The target is immunity protein 70 of a polymorphic toxin system from Aureimonas.

Target sequence: MIDGRMSLDGTSVEDRIEGSVYRARDEFETLDAIVTNGIRSWQFQGDDLIEFVRRCIYAMVDAGAKPFDGDIGGVAPNFYPTDRWGTTREDIADSLIAEWQRQGGGELPFWSYAFAFVEDYYPDGWPEPRR

Starting minibinder sequence: MSISEKLIEVGKDFDKNLDPDDEEDVEEFVREVADVLKEFGIPDEEVEQYASVIYVLAKLKGPKINLADILERVADHLKNQ

Computed backbone of the complex, before any changes:
Amino acid sequence: MIDGRMSLDGTSVEDRIEGSVYRARDEFETLDAIVTNGIRSWQFQGDDLIEFVRRCIYAMVDAGAKPFDGDIGGVAPNFYPTDRWGTTREDIADSLIAEWQRQGGGELPFWSYAFAFVEDYYPDGWPEPRR
Amino acid sequence: MSISEKLIEVGKDFDKNLDPDDEEDVEEFVREVADVLKEFGIPDEEVEQYASVIYVLAKLKGPKINLADILERVADHLKNQ
């Protein structure tokens, strides 16, 4: 259980979990930032780290954020919502955590698994009609 | 100047005038970021990985995403190394 844990800098884990929602709303949040914060600021490992990551994903999805994808290094920039990891918070978290664990369960490359709010990038809806 | 300060400065400078729809502007920004990373000893392969992501993110520049914030996130990521 991670409840009430304080970071080395005096931030509660609950504030960081809620902070994931604010970062997703501000621009975007990434799993690489969440994992790094859990490891370095709260020194989480093992099941505690997994619980922290899961609760961040849950908070973001419960607030209305979705996973976003993009074609890094390919076609002209797109940053778009995706159902690739599922649509419920449980499916999204289970899928992303499984992928992260297959990579070793440690820190992730820059720009790993973004979350954002669809209406902030597509105020007219997604998918957008071609003009 | 630290790598973080230099990266954030580059982002702030390009925030002023970069047109995200102008390929030359985006390419110039990515080159400047890559040059900073190389100056601080980041291996070429890692520089290319950051550059390809930054290229995509720079085209998202607008009221919601600014370049200084993107580069602050890059600097934070580099601190894990």

Every structure and binding outcome here is computed rather than measured.

Problem 1. True or false: V10I+I42V+D69N+N80S would boost the binder's predicted affinity for the target.

Solution. False; predicted affinity stays about level, so the starting design remains the parent sequence, the best so far on which each trial builds. Binder positions 10 and 42 make no steady target contact. Asn69 removes a negative charge beside the target's Glu27 but hardly reaches it, while Ser80 gives up Asn80's hydrogen bonds to target Thr36 and Glu107 and gains a backbone bond to Arg40. Gains and losses may cancel.

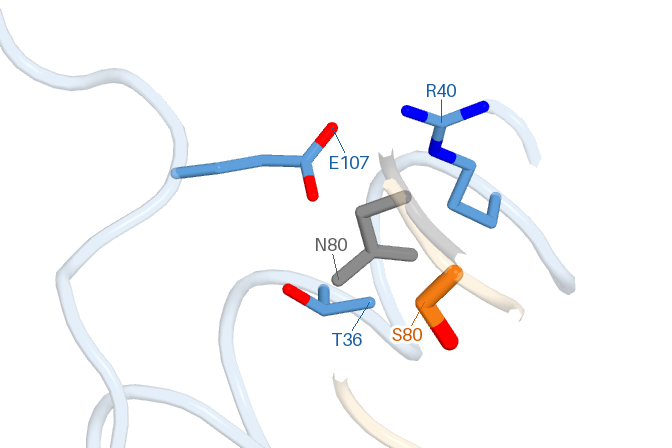
N80S is shown with the old side chain gray, the new one orange, and target Thr36, Arg40 and Glu107 blue. Only one of the repeated predictions is pictured each time, with dashes for its possible hydrogen bonds; the text follows the consensus of the predictions, so the two can differ.

Problem 2. Suppose V56L+K64M were present. Would this be a poorer predicted binder?

Solution. No, it is predicted to be about as good, and the parent sequence stays. Binder Leu56 keeps target Ile72 and adds Asn78. Met64 still rests against target Asp120 and Tyr121 but loses Lys64's salt bridge to Asp120 and hydrogen bonds to the Arg25 and Asp26 backbones, so those polar links appear dispensable here.

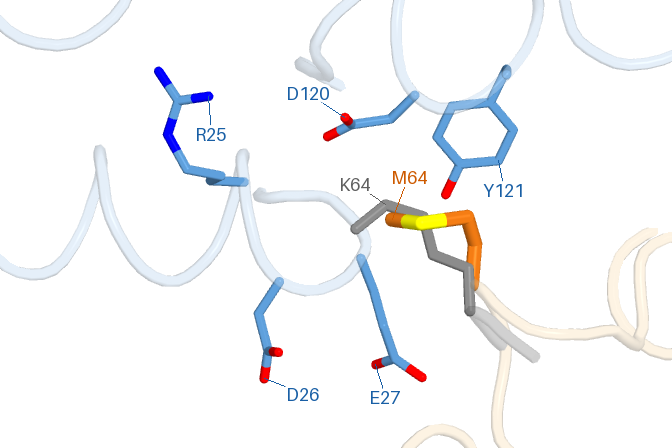
K64M is shown among target Arg25, Asp26, Glu27, Asp120 and Tyr121.

Problem 3. In the computational model, does L57N+D69G tighten or loosen the complex?

Solution. It greatly loosens the modelled complex and is dropped. In the parent sequence, Leu57 lies against target Phe110 and Trp111, and Asp69 against Glu27. The variant cannot be placed reliably, but a polar asparagine probably suits those aromatic rings poorly, and glycine may weaken the binder's fourth helix.

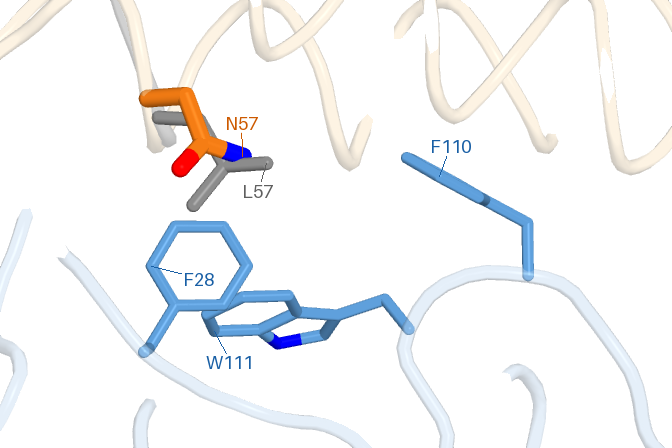
L57N is overlaid on the parent sequence's pose near target Phe28, Phe110 and Trp111.

Problem 4. Could you say whether V56L+D69H+R73M is favourable for predicted binding?

Solution. No, it is predicted to be unfavourable and is not kept. The new contacts are uncertain. Leu56 is tolerated in trial 2, which shifts suspicion to the other replacements. Binder Arg73 forms a salt bridge with target Glu27 and a hydrogen bond to the Phe28 backbone, neither of which methionine can reproduce, though His69 may also contribute.

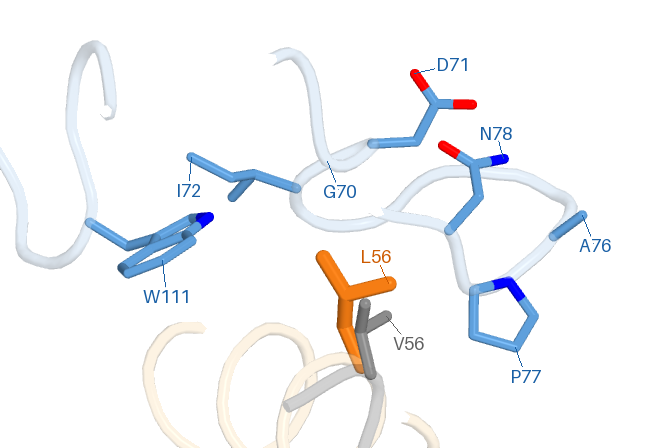
V56L is shown near target Ile72, Pro77, Asn78 and Trp111.

Problem 5. Should K59I+K64F+N66E+N80R be considered a predicted downgrade from the parent sequence?

Solution. Yes, a large predicted downgrade, and it is discarded. Binder Lys59 originally meets target Pro77, Lys64 pairs with Asp120, and Asn80 lies against Arg40. No trustworthy arrangement emerges for the variant, but repulsion is plausible: Glu66 would sit near the target's acidic Glu27, and Arg80 near its basic Arg40.

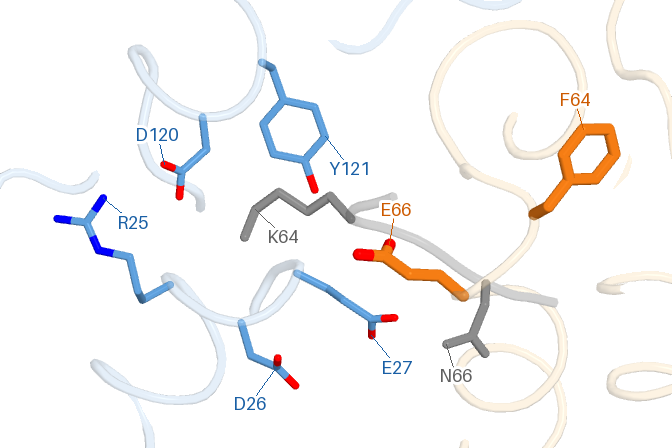
K64F+N66E is overlaid on the parent sequence's pose near target Asp26, Glu27, Asp120 and Tyr121.

Problem 6. True or false: N66K+K79R would raise predicted affinity.

Solution. False; predicted affinity is about level, and the parent sequence stands. Binder Asn66 and Lys79 only graze target Glu27 and Arg40, respectively, and neither replacement finds a lasting partner. Binder Asn80 also stops leaning on Arg40, with little apparent cost.

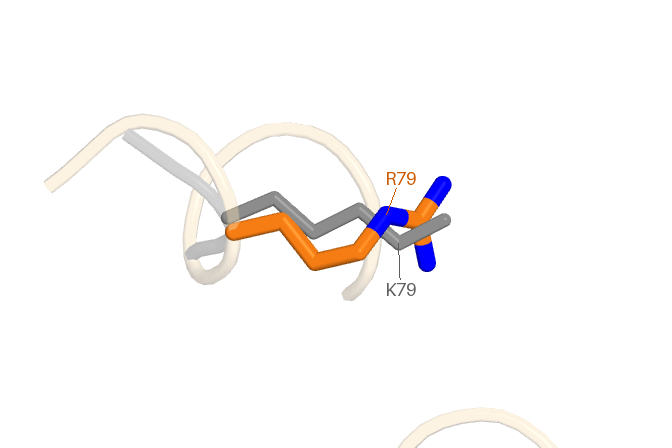
K79R is shown with no target residue near enough to draw.

Problem 7. Suppose R73F+V74N were present. Would the design be expected to bind more poorly?

Solution. Yes, it is expected to bind far more poorly and is dropped. Its placement is unresolved, but phenylalanine cannot supply binder Arg73's polar links to target Glu27 and Phe28. Asn74 also puts a polar group where valine touches the target's Phe110. Either mismatch could be responsible.

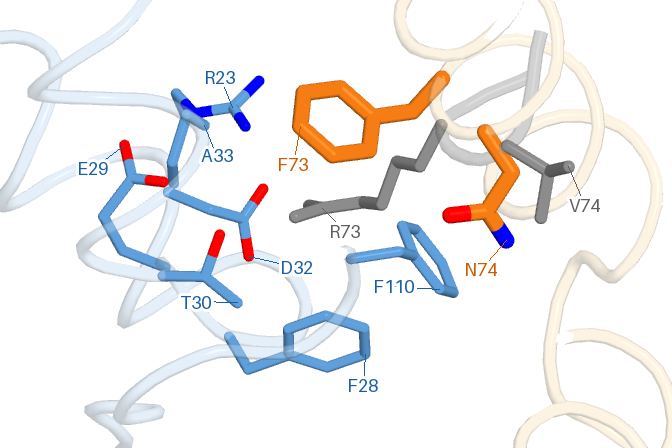
R73F+V74N is overlaid on the parent sequence's pose near target Arg23, Phe28 and Phe110.

Problem 8. In the model, does V53I+N66S+D69S+N80S tighten or loosen the complex?

Solution. Neither; the modelled complex is about as tight, so nothing carries forward. Binder Ile53 keeps target Phe110 and Trp111 but loses Ile72, and Ser66 has no steady partner. Ser69 trades a like-charge encounter with target Glu27 for a hydrogen bond, while Ser80 bonds to Arg40 and Glu107 but leaves Thr36. These exchanges may offset one another.

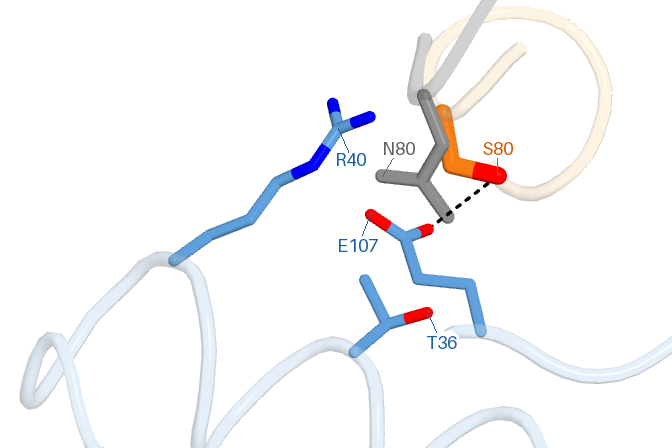
N80S is shown beside target Thr36, Arg40 and Glu107.

Problem 9. Could you say whether V74L is a favourable change for predicted binding?

Solution. Yes, it is predicted to be favourable and enters the parent sequence. Leu74, in the fourth helix, meets target Phe110 as valine does. Binder Val56 now reaches target Trp111, and Leu57 and Ile70 reach Phe28, although Lys64, Arg73 and His77 shed some contacts. The longer hydrocarbon side chain probably seats the binder better on this aromatic patch.

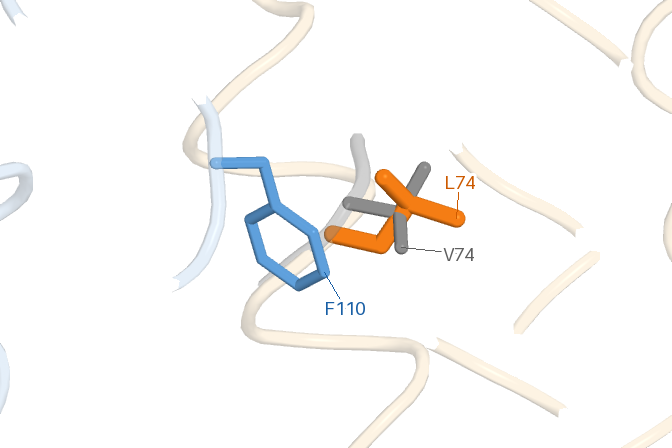
V74L is shown against target Phe110.

Problem 10. Should we regard V56S+N66K+D69N as a predicted downgrade?

Solution. No, it is essentially a lateral move in the prediction and is not adopted. Binder Ser56 touches target Phe79 in place of Ile72, Pro77 and Trp111. The Lys66 backbone bonds to target Glu27, and Asn69 removes a negative charge near Asp26 and Glu27. Better polar matching may balance lost hydrophobic packing.

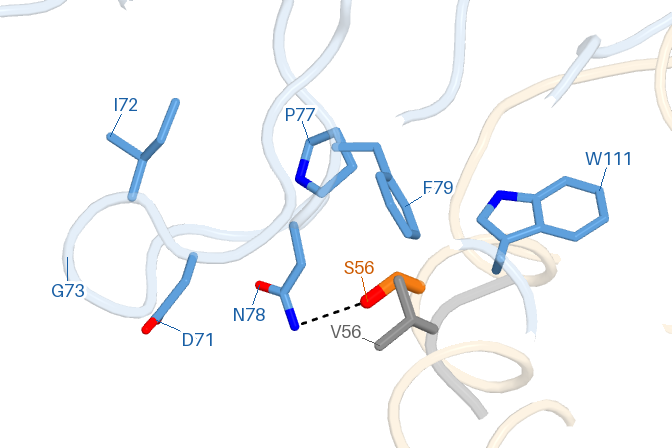
V56S is shown among target Ile72, Pro77, Phe79 and Trp111.

Problem 11. True or false: Q49Y+S52A+D69N+H77Y would boost computed affinity.

Solution. True, computed affinity goes up, and all four replacements carry forward. Unlike glutamine, binder Tyr49 reaches target Ile72 and Phe110, while Tyr77 adds Pro109 to histidine's contact with Phe110. Both tyrosines hydrogen-bond to the Phe110 backbone. Asn69 bonds to target Glu27, and Ala52 only brushes Ile72. Rings with polar tips seem well suited here, though no replacement is isolated.

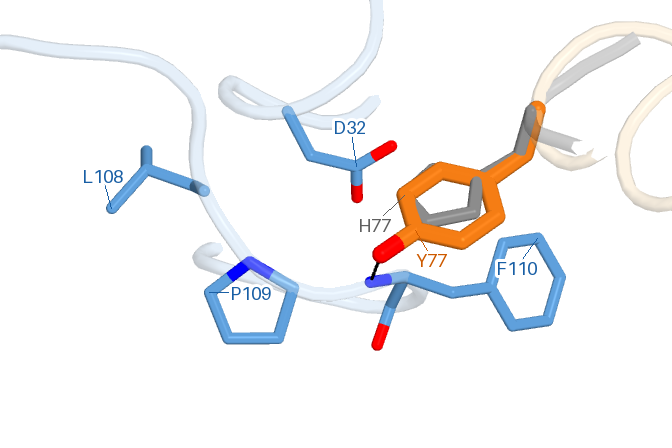
H77Y is shown near target Asp32, Leu108, Pro109 and Phe110.

Problem 12. Suppose V53I+N66S+N80Q were present. Would this become a poorer binder in the model?

Solution. No, a better predicted binder, and the new parent sequence. Binder Ile53 retains target Ile72, Phe110 and Trp111, perhaps filling the space more fully. Ser66 and Gln80 preserve backbone bonds to target Glu27 and Arg40, and Arg73 gains a bond to the Asp26 backbone. Such similar contacts leave the cause unclear.

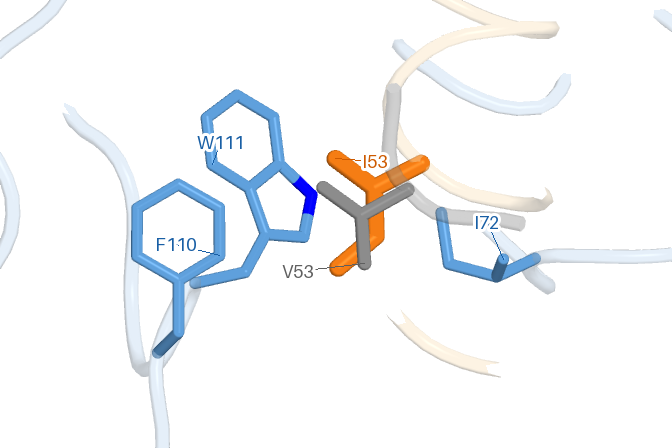
V53I is shown against target Ile72, Phe110 and Trp111.

Problem 13. In the model, does Y49W tighten or loosen the complex?

Solution. It loosens the modelled complex, so Tyr49 stays. Binder Trp49 keeps the hydrogen bond to the target's Phe110 backbone but leans on Ile72 instead of Phe110. New contacts from binder Val56 and Leu60 do not make up the difference. The bulkier ring may simply fit this site less well.

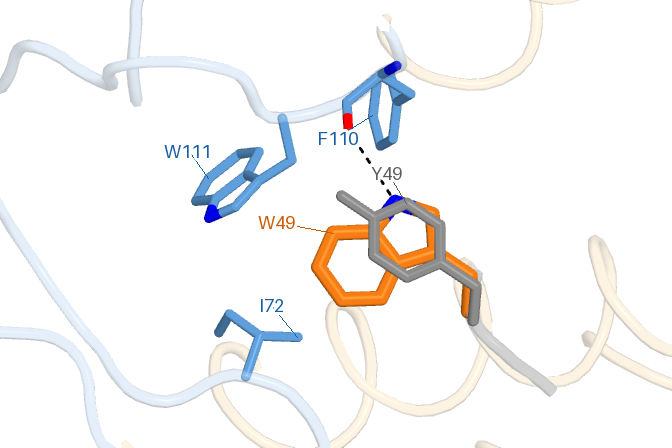
Y49W is shown beside target Ile72, Phe110 and Trp111.

Problem 14. Would you call Y50H+A52P+N69R favourable for predicted binding?

Solution. No, it is predicted to be very unfavourable and is discarded. Binder His50 still touches target Phe110, and Pro52 still skims Ile72. Arg69 gains a salt bridge to target Asp26 but loses asparagine's hydrogen bonds to the Asp26 backbone and Glu27, and binder Ile65 leaves Glu27. Proline may also distort the third helix, a cost these contacts would not reveal.

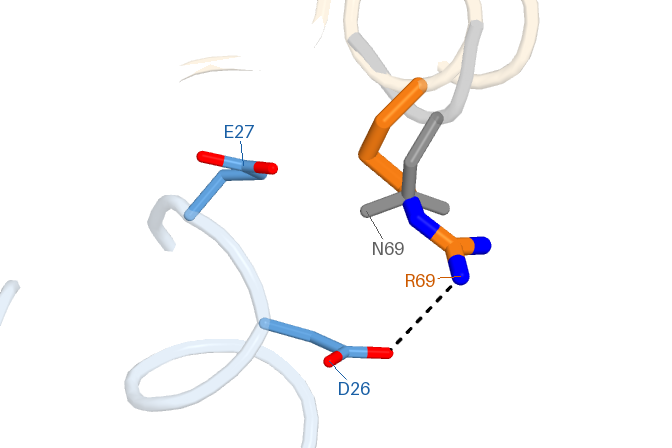
N69R is shown beside target Asp26 and Glu27.

Problem 15. Should N69R+L74M count as a predicted downgrade from the parent sequence?

Solution. Yes, a predicted downgrade, and it is not kept. Binder Arg69 lies against target Asp26 and Glu27 without asparagine's hydrogen bonds, while Met74 retains Phe110. The lost bonds or methionine's greater flexibility could be responsible. A positive charge near acidic residues evidently guarantees no gain.

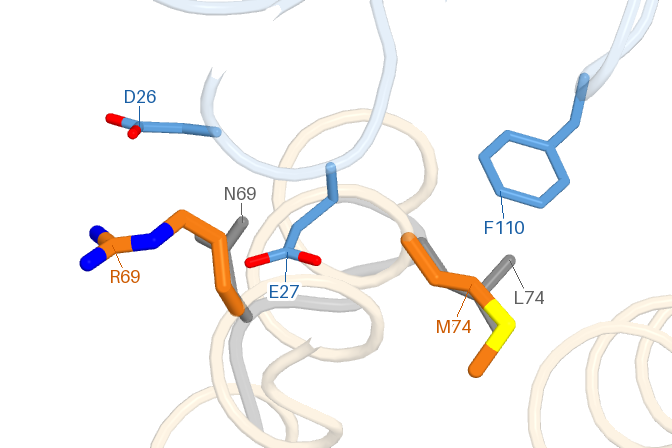
N69R+L74M is shown with target Asp26, Glu27 and Phe110.

Problem 16. True or false: I53L+I70M+L74G would raise predicted affinity.

Solution. False; predicted affinity falls sharply, and the parent sequence stands. Binder Ile53 and Leu74 normally meet target Phe110, while Ile70 meets Glu27 and Phe28. The variant has no dependable binding position. Gly74 is the likeliest culprit, since it removes a useful side chain and favors helices poorly, but the other replacements may share the blame.

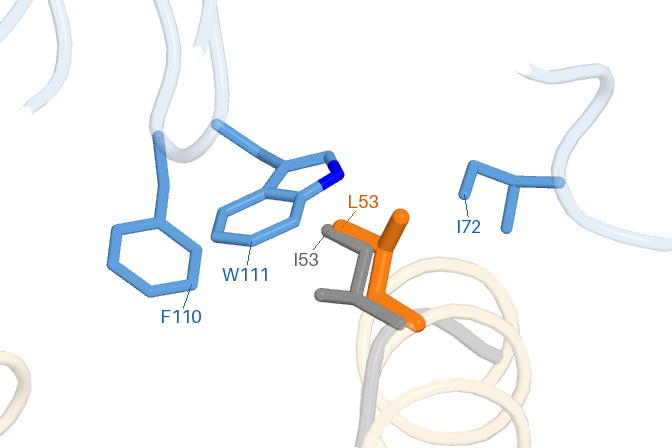
I53L is overlaid on the parent sequence's pose near target Ile72, Phe110 and Trp111.

Problem 17. Suppose D21K+G62T were present. Would predicted binding be poorer?

Solution. No, predicted binding is better, and both loop replacements join the parent sequence. Where glycine has no steady contact, binder Thr62 hydrogen-bonds to the target's Asp120 backbone and nestles against Tyr121 and Pro123. Binder Leu60 also gains target Tyr122. Position 21 has no stable target partner before or after, so threonine is the likelier contributor, though it is not tested alone.

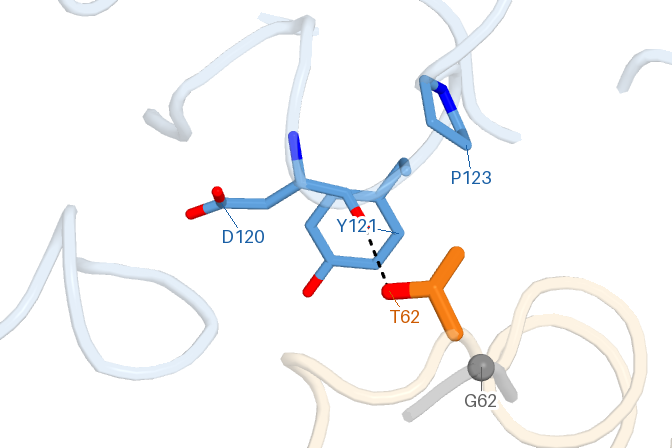
G62T is shown beside target Asp120, Tyr121 and Pro123.

Problem 18. In the model, does Y77W tighten or loosen the complex?

Solution. Neither; modelled binding is essentially unchanged, and Tyr77 stays. Binder Trp77 still covers target Pro109 and Phe110 but loses the hydrogen bond to the Phe110 backbone. A new salt bridge between binder Arg73 and target Glu29 may compensate.

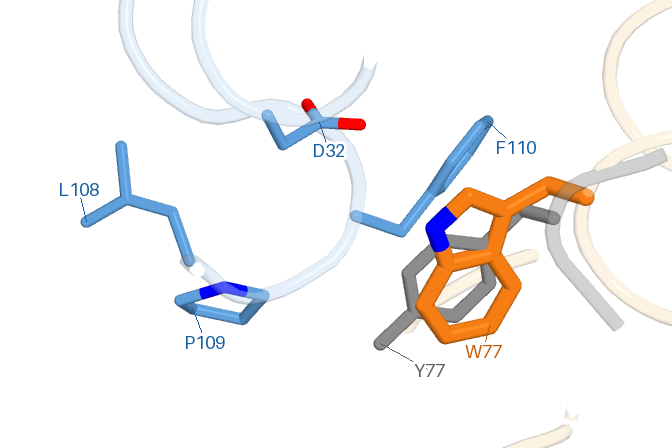
Y77W is shown near target Asp32, Leu108, Pro109 and Phe110.

The best design comes from trial 17, carries D21K+Q49Y+S52A+V53I+G62T+N66S+D69N+V74L+H77Y+N80Q, and is predicted to bind far better than the start.

Final sequence: MSISEKLIEVGKDFDKNLDPKDEEDVEEFVREVADVLKEFGIPDEEVEYYAAIIYVLAKLKTPKISLANILERLADYLKQQ

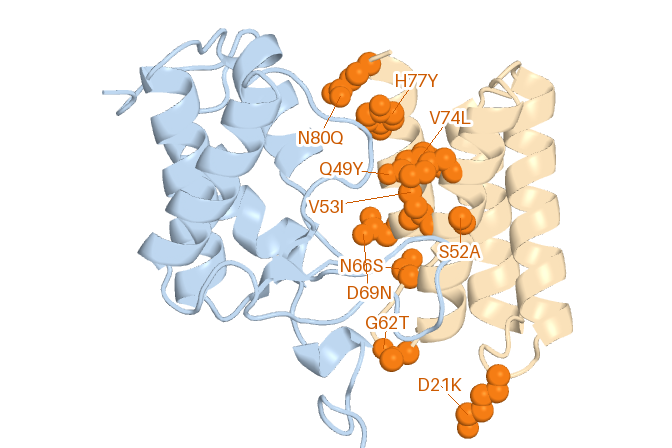
The final complex shows the target in pale blue, the binder in pale orange, and side chains that differ from the start as orange spheres.

The predictions favor a hydrophobic face around the target's Phe110 and Trp111, built from binder Tyr50, Ile53, Leu57 and Leu74, with leucine preferred to valine at 74. Aromatic residues flank it: tyrosine does better than tryptophan at 49, while either serves at 77. Toward the target's Asp26 to Phe28 loop, the favored designs offer hydrogen bonds from a neutral Asn69 and from Arg73, with Ile70 packed alongside. Near target Asp120 to Pro123, they place Leu60 and a small, hydrogen-bonding Thr62, while binder positions 56, 64, 66 and 80 tolerate some variety.

The warnings come from combined replacements and are less certain. The predictions argue against polar residues at binder positions 57 and 74, glycine or proline within the contacting helices, hydrophobic substitutes for Arg73, arginine at 69, and new charges beside like charges on the target.